Substitutions in a minibinder designed against methylmalonyl-CoA epimerase

The target was methylmalonyl-CoA epimerase from Eubacteriales.

Target sequence: MSGHGKVTMEEGENMPIKKVNHIAIAVKDIDKGISFYRDILRLPYYGTQIVEAAGCKAAFFGCGDLEIELVQGIEDFAAVNRFIEERGEGLYHIAYEVDDLEQDMRYFRSIGVGLRNPVPRPGANHTLVNYIDAEAGHGVISELVQKTEQ

Starting binder sequence: MEELYRQIRAVVKAANALSDDFEFNFVLEEPPPSKVPPGVRGRLLKLVLFFFKGGSNDHEAYGEMFIDLTSDEMVAKVKAKVDELVAEATQ

Predicted starting complex, target first:
Amino acid sequence: MSGHGKVTMEEGENMPIKKVNHIAIAVKDIDKGISFYRDILRLPYYGTQIVEAAGCKAAFFGCGDLEIELVQGIEDFAAVNRFIEERGEGLYHIAYEVDDLEQDMRYFRSIGVGLRNPVPRPGANHTLVNYIDAEAGHGVISELVQKTEQ
Amino acid sequence: MEELYRQIRAVVKAANALSDDFEFNFVLEEPPPSKVPPGVRGRLLKLVLFFFKGGSNDHEAYGEMFIDLTSDEMVAKVKAKVDELVAEATQ
Repeated sequence: MSGHGKVTMEEGENMPIKKVNHIAIAVKDIDKGISFYRDILRLPYYGTQIVEAAGCKAAFFGCGDLEIELVQGIEDFAAVNRFIEERGEGLYHIAYEVDDLEQDMRYFRSIGVGLRNPVPRPGANHTLVNYIDAEAGHGVISELVQKTEQ
Repeated sequence: MEELYRQIRAVVKAANALSDDFEFNFVLEEPPPSKVPPGVRGRLLKLVLFFFKGGSNDHEAYGEMFIDLTSDEMVAKVKAKVDELVAEATQ
């Protein structure tokens, strides 16, 4: 029985990040963004979702083993709105898939890495998410994504 | 899709105002074409309902349902599900 709470890097199967799940693009007009990625780049379009907790609309496209996500704020509180106000449209975040988001949140906190939300929040595609804001990520927002088995 | 979102959001906000002990959130999705019969493509949306209770970081319960855009009863069905979960959470 392990009472230490650490996972050794030599165990492979307990790596906190499995893969890049998606790359998100902040857009002012998601319909124009869909026209570019679907019709010009010809990526497979997987549909649009509204994530109520984030106040945003998201459009998804397939790209090999990962997805491209376009994100438009539809509520004043949406964090993507402030991103666009400060930086314009563009690369918003890279999302990394994890097996146990709450465990990974405890790890990041234990080494001094702050998370945007105190608890996991609902994400698109039947997921729970949290974020490491751009300062720790050298200018890139890092999303942690856990699939909820649906 | 956005009009339905606003109607469901009103239901969820009303439920969340009842107590600090739980919170509902939702995602409204266009289902992938492979998950719906061809004759109903573009007619259905999928609602994923999240339910957080008692300060839990996990779902206490959630529901999925398809929303038929041709039916005017679907917001009432969402409300009924939310009310059911509230009743269970307050027992």

All structures and binding effects described here were computed rather than measured.

(1) The binder substitution E30R was predicted to be deleterious relative to the starting design, which served as the reference. In the binder's first strand, E30 had hydrogen-bonded to target Y45 and the backbone of T48 while resting against G47 and T48. Arginine kept only the main-chain pairing with target T48. A new contact between binder P32 and target Y46 apparently did not compensate, and the mutant was discarded.

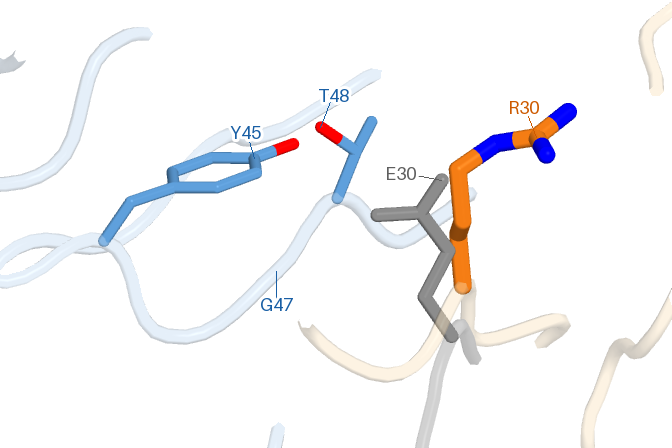
Binder E30R near target Y45, G47 and T48, with the old side chain in gray, the new one in orange and target residues in blue. The close-ups each come from a single predicted structure, whose polar contacts are dashed; the text goes by what most predictions agree on, which may be fewer bonds.

(2) With E30G and D58L together, predicted affinity decreased sharply. Glycine lost all steady contact at position 30, including the backbone pairing, perhaps because its flexibility suits a strand poorly. In the third strand, leucine replaced a marginal contact with target E102 by packing against P120. Binder F52 and H59 both separated from target L128, and binder N57 from target E102. The two effects could not be separated, and neither substitution was kept.

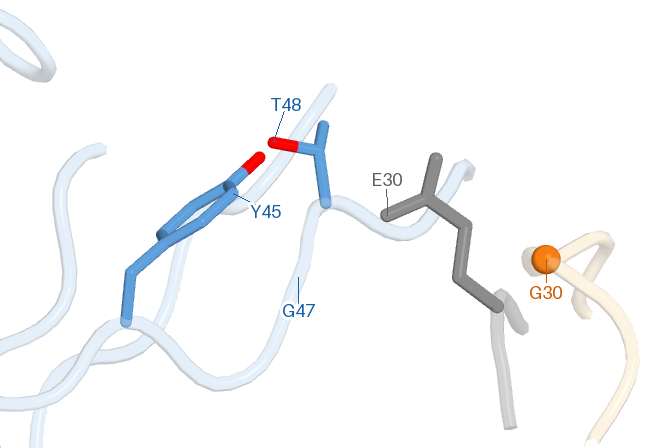
Binder E30G with target Y45, G47 and T48.

(3) The F26N mutant was predicted to bind far worse. Binder F26, in the first strand, had lain against target E52 and hydrogen-bonded to it through the main chain. The mutant could not be placed reliably on the target, so its contacts were unknown. Asparagine offers the same backbone groups, suggesting that the large nonpolar ring had helped hold the strand in position. Phenylalanine was retained.

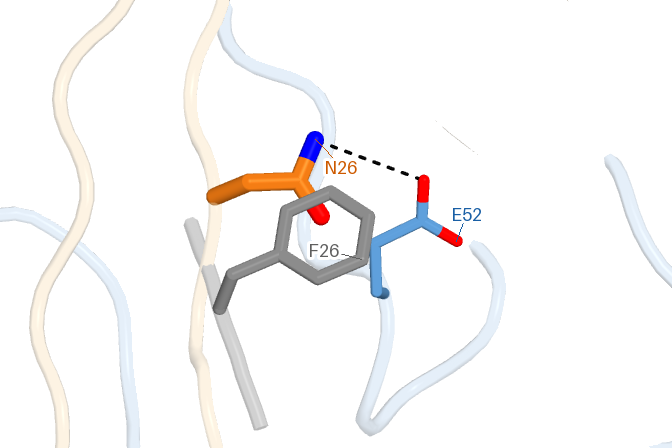
Binder F26N beside target E52.

(4) K46E increased predicted affinity. Lysine at this second-strand position had made no lasting target contact, whereas glutamate hydrogen-bonded to target H126. Binder E64 gave up its own bond to that histidine, and binder P32 gained contact with target Y46. A carboxylate can accept a hydrogen bond from a histidine ring, and position 46 may have presented it more favorably than position 64. This mutant became the reference.

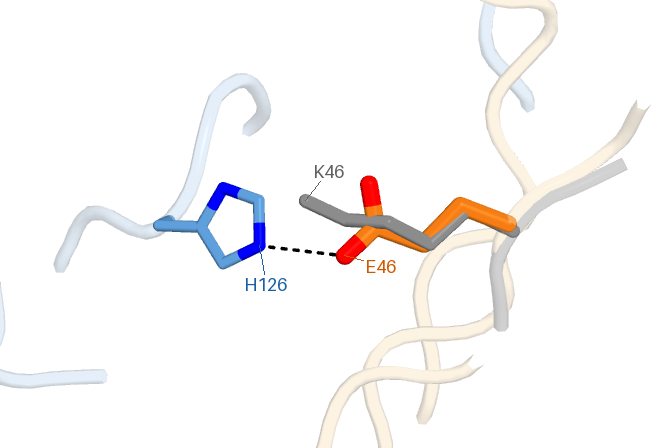
Binder K46E beside target H126.

(5) When A61S and G63N were introduced into the third strand, the modelled interface improved. Neither original residue had engaged the target, and the polar replacements only grazed it, S61 at target Q150 and N63 at target H126 and Q150. New packing appeared elsewhere, joining binder M1, V27 and P32 to target T48, Q49 and Y45, respectively. The benefit may therefore have reflected a shift in how the binder sat, although it could not be assigned to either substitution. Both were carried into the reference.

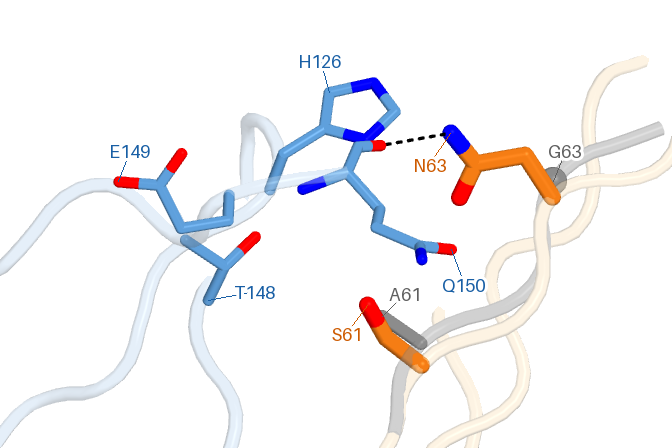
Binder A61S and G63N with target H126, T148, E149 and Q150.

(6) The predicted effect of E30L was negative. In this reference, binder E30 made only the backbone hydrogen bond with target T48, which leucine preserved, while binder M1 lost its packing against that threonine. The local contacts did not explain the decline, but together with E30R it suggested that glutamate suited the site better than a basic or nonpolar residue. The reference was unchanged.

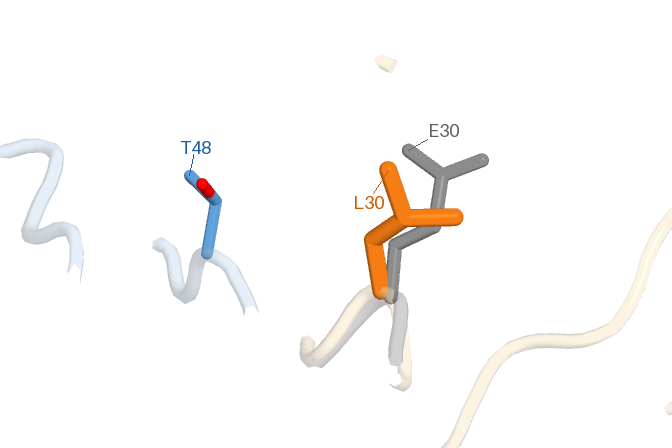
Binder E30L beside target T48.

(7) K35E was predicted to be neutral. This binder loop lysine had only brushed target Y46, and glutamate made no persistent contact. The position appeared too peripheral for charge reversal to matter, and the substitution was not adopted.

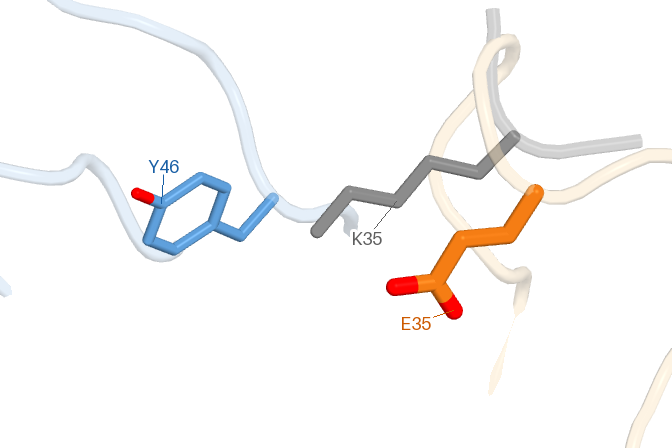
Binder K35E near target Y46.

(8) The mutant carrying R43Y and S71Y was predicted to bind better. Neither site, in the second strand and second helix respectively, contacted the target steadily before or after. Elsewhere, binder F26 gained a backbone hydrogen bond to target E52, and binder E46 and V48 settled against target H126 and P122. Packing was lost between binder R9, N25 and F52 and target E52, A53 and P122, respectively. One or both tyrosines may have acted indirectly through the binder's fold. The pair entered the reference.

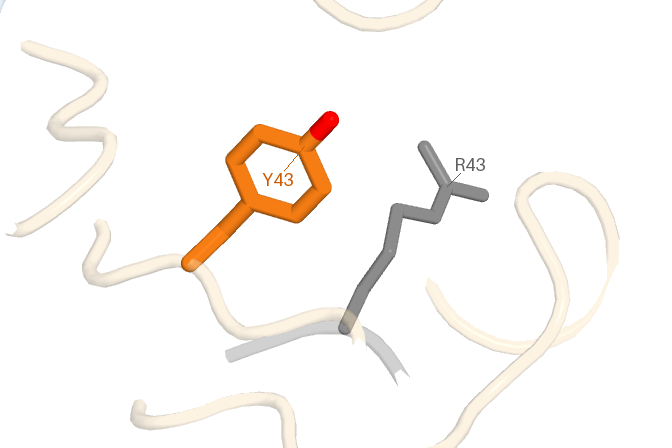
Binder R43Y, with the earlier binder superposed on the new pose and no target residue close enough to draw.

(9) Combining M1Q with F26A caused a large decrease in predicted affinity. The binder's N-terminal methionine had packed against target T48, Q49 and I50, and its F26 against target E52. No trustworthy model of the mutant complex emerged. This echoed F26N and was consistent with a need for the aromatic ring, although replacing methionine with polar glutamine may also have contributed. Both substitutions were rejected.

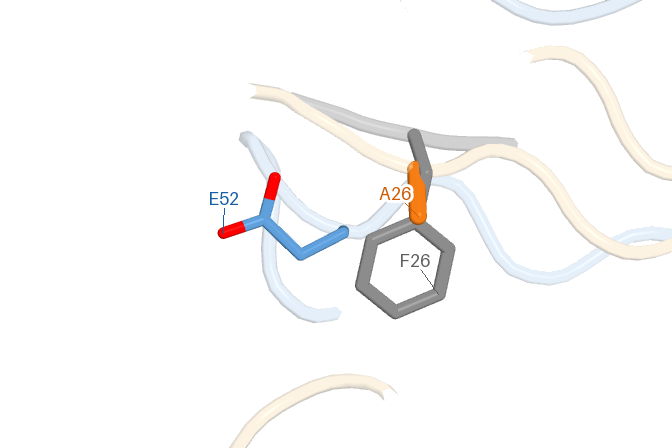
Binder F26A near target E52, with the mutant superposed on the earlier design's pose.

(10) On substitution D68N, the modelled interface deteriorated. Neither residue at this binder loop position made steady target contact. Binder F52 and H59 gained packing against target V119, and H59 also hydrogen-bonded to target E102, but binder E46 and F50 lost their packing on target H126 and L128. Removing the charge may have altered the loop and shifted the sheet, although the contacts established no cause. Aspartate was kept.

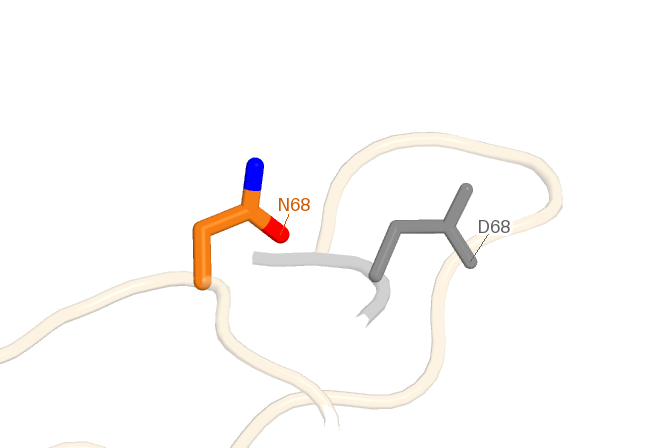
Binder D68N, with the earlier binder overlaid on the new pose and no target residue within drawing range.

(11) K13I and P33A together left predicted affinity essentially unchanged. These binder positions, in the first helix and a loop, formed no stable target contacts in either design, so the new nonpolar side chains presumably had little to offer the interface. The reference stood.

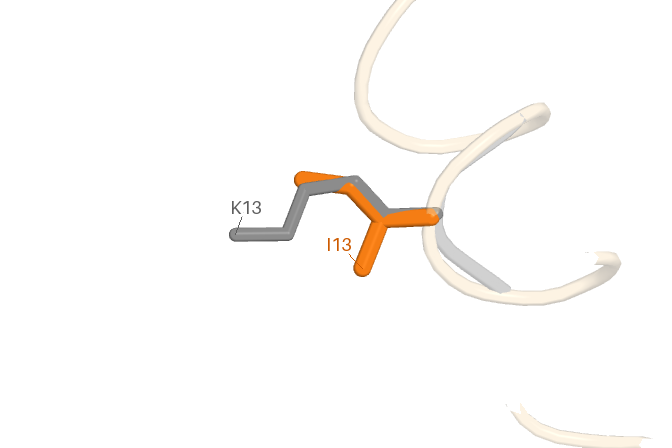
Binder K13I, with no target residue near enough to show.

(12) E30L combined with E64F was predicted to be strongly deleterious. Leucine again preserved the backbone bond to target T48, and third-strand position 64 had no steady target partner with either side chain. Binder F52 regained contact with target P122, but binder M1 and E46 lost their packing on target T48 and H126, and binder F26 lost a hydrogen bond to target E52. The decline exceeded that of E30L alone, hinting at a cost from E64F, though the reference had changed in between. Neither was retained.

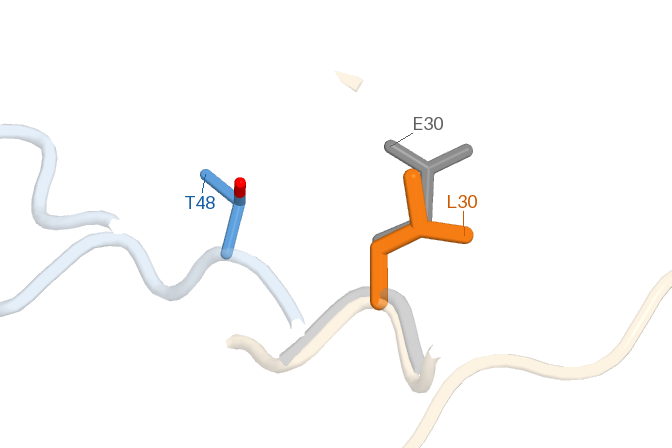
Binder E30L in the double mutant, beside target T48.

(13) For E60K with K79R, the predicted effect was negligible. The charge reversal in the binder's third strand and the conservative exchange in its second helix neither made nor broke a lasting target contact. They were not carried forward.

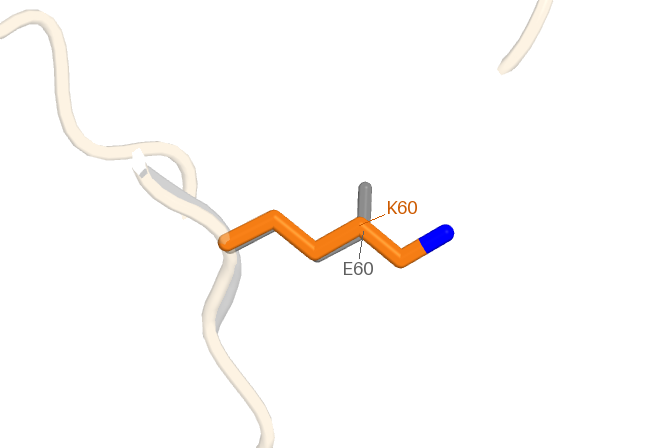
Binder E60K, with no target residue close enough to display.

(14) Pairing K35E with D68N decreased predicted affinity. Both binder loop sites lacked steady target contacts before and after. Binder M65 came to rest against target H126, while binder V27 and N57 lost their packing on target Q49 and V119. The single mutants pointed to D68N as the likelier cause, and the pair was dropped.

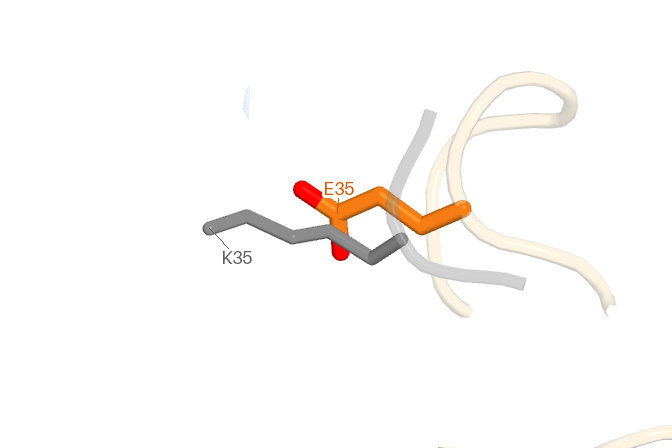
Binder K35E in the double mutant, with no target residue near enough to draw.

(15) The R6H and K13V mutant was predicted to bind about as well as the reference. In the binder's first helix, R6 had formed a salt bridge with target E75 and a hydrogen bond to the backbone of target I74. The shorter histidine scarcely reached E75, and position 13 remained out of contact. Binder R9, which also paired with target E75, gained packing against target E52 and may have offset the loss. The reference was retained.

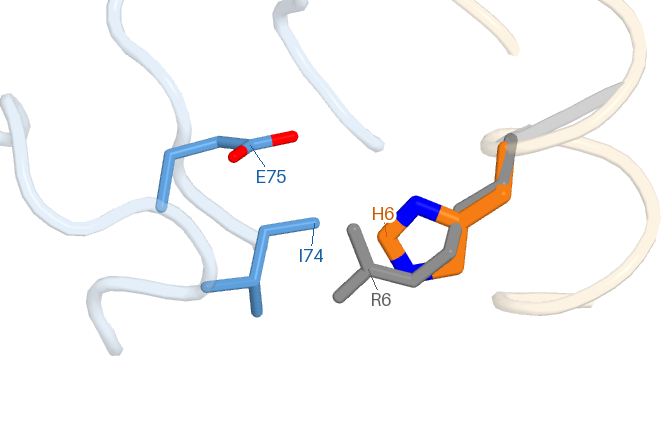
Binder R6H with target I74 and E75.

The best design overall was mutant 8, which carried R43Y, K46E, A61S, G63N and S71Y. Its interface was modelled with confidence, and it was predicted to bind far better than the starting design.

Final binder sequence: MEELYRQIRAVVKAANALSDDFEFNFVLEEPPPSKVPPGVRGYLLELVLFFFKGGSNDHESYNEMFIDLTYDEMVAKVKAKVDELVAEATQ

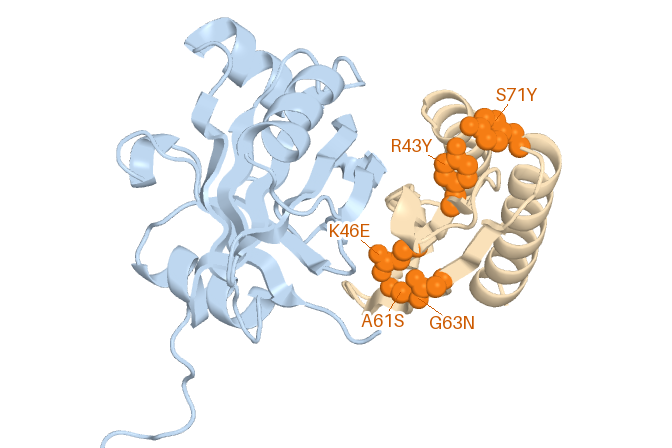
The final complex, with the target in pale blue, the binder in pale orange and side chains differing from the start as orange spheres.

Overall, the predictions favored a binder strand paired backbone to backbone with the target, through binder F26, L28 and E30 opposite target E52, I50 and T48. Phenylalanine was preferred at position 26 and glutamate at 30. Alongside this strand, binder M1 and Y5 supplied bulky packing around target I50, acidic binder E2 met target K57, and basic binder R6 and R9 met target E75, although R6 appeared replaceable. On the sheet, binder V48, F50 and H59 covered the nonpolar target residues P122 and L128, and polar binder N57 hydrogen-bonded to target E102. Most of these supporting positions were never varied.

The predictions also favored glutamate at binder position 46, next to target H126, and two pairs with little or no direct contact, S61 with N63 and Y43 with Y71. They argued against shrinking binder F26, replacing E30 with a basic, nonpolar or highly flexible residue, and neutralizing D68, even though it lay outside the interface.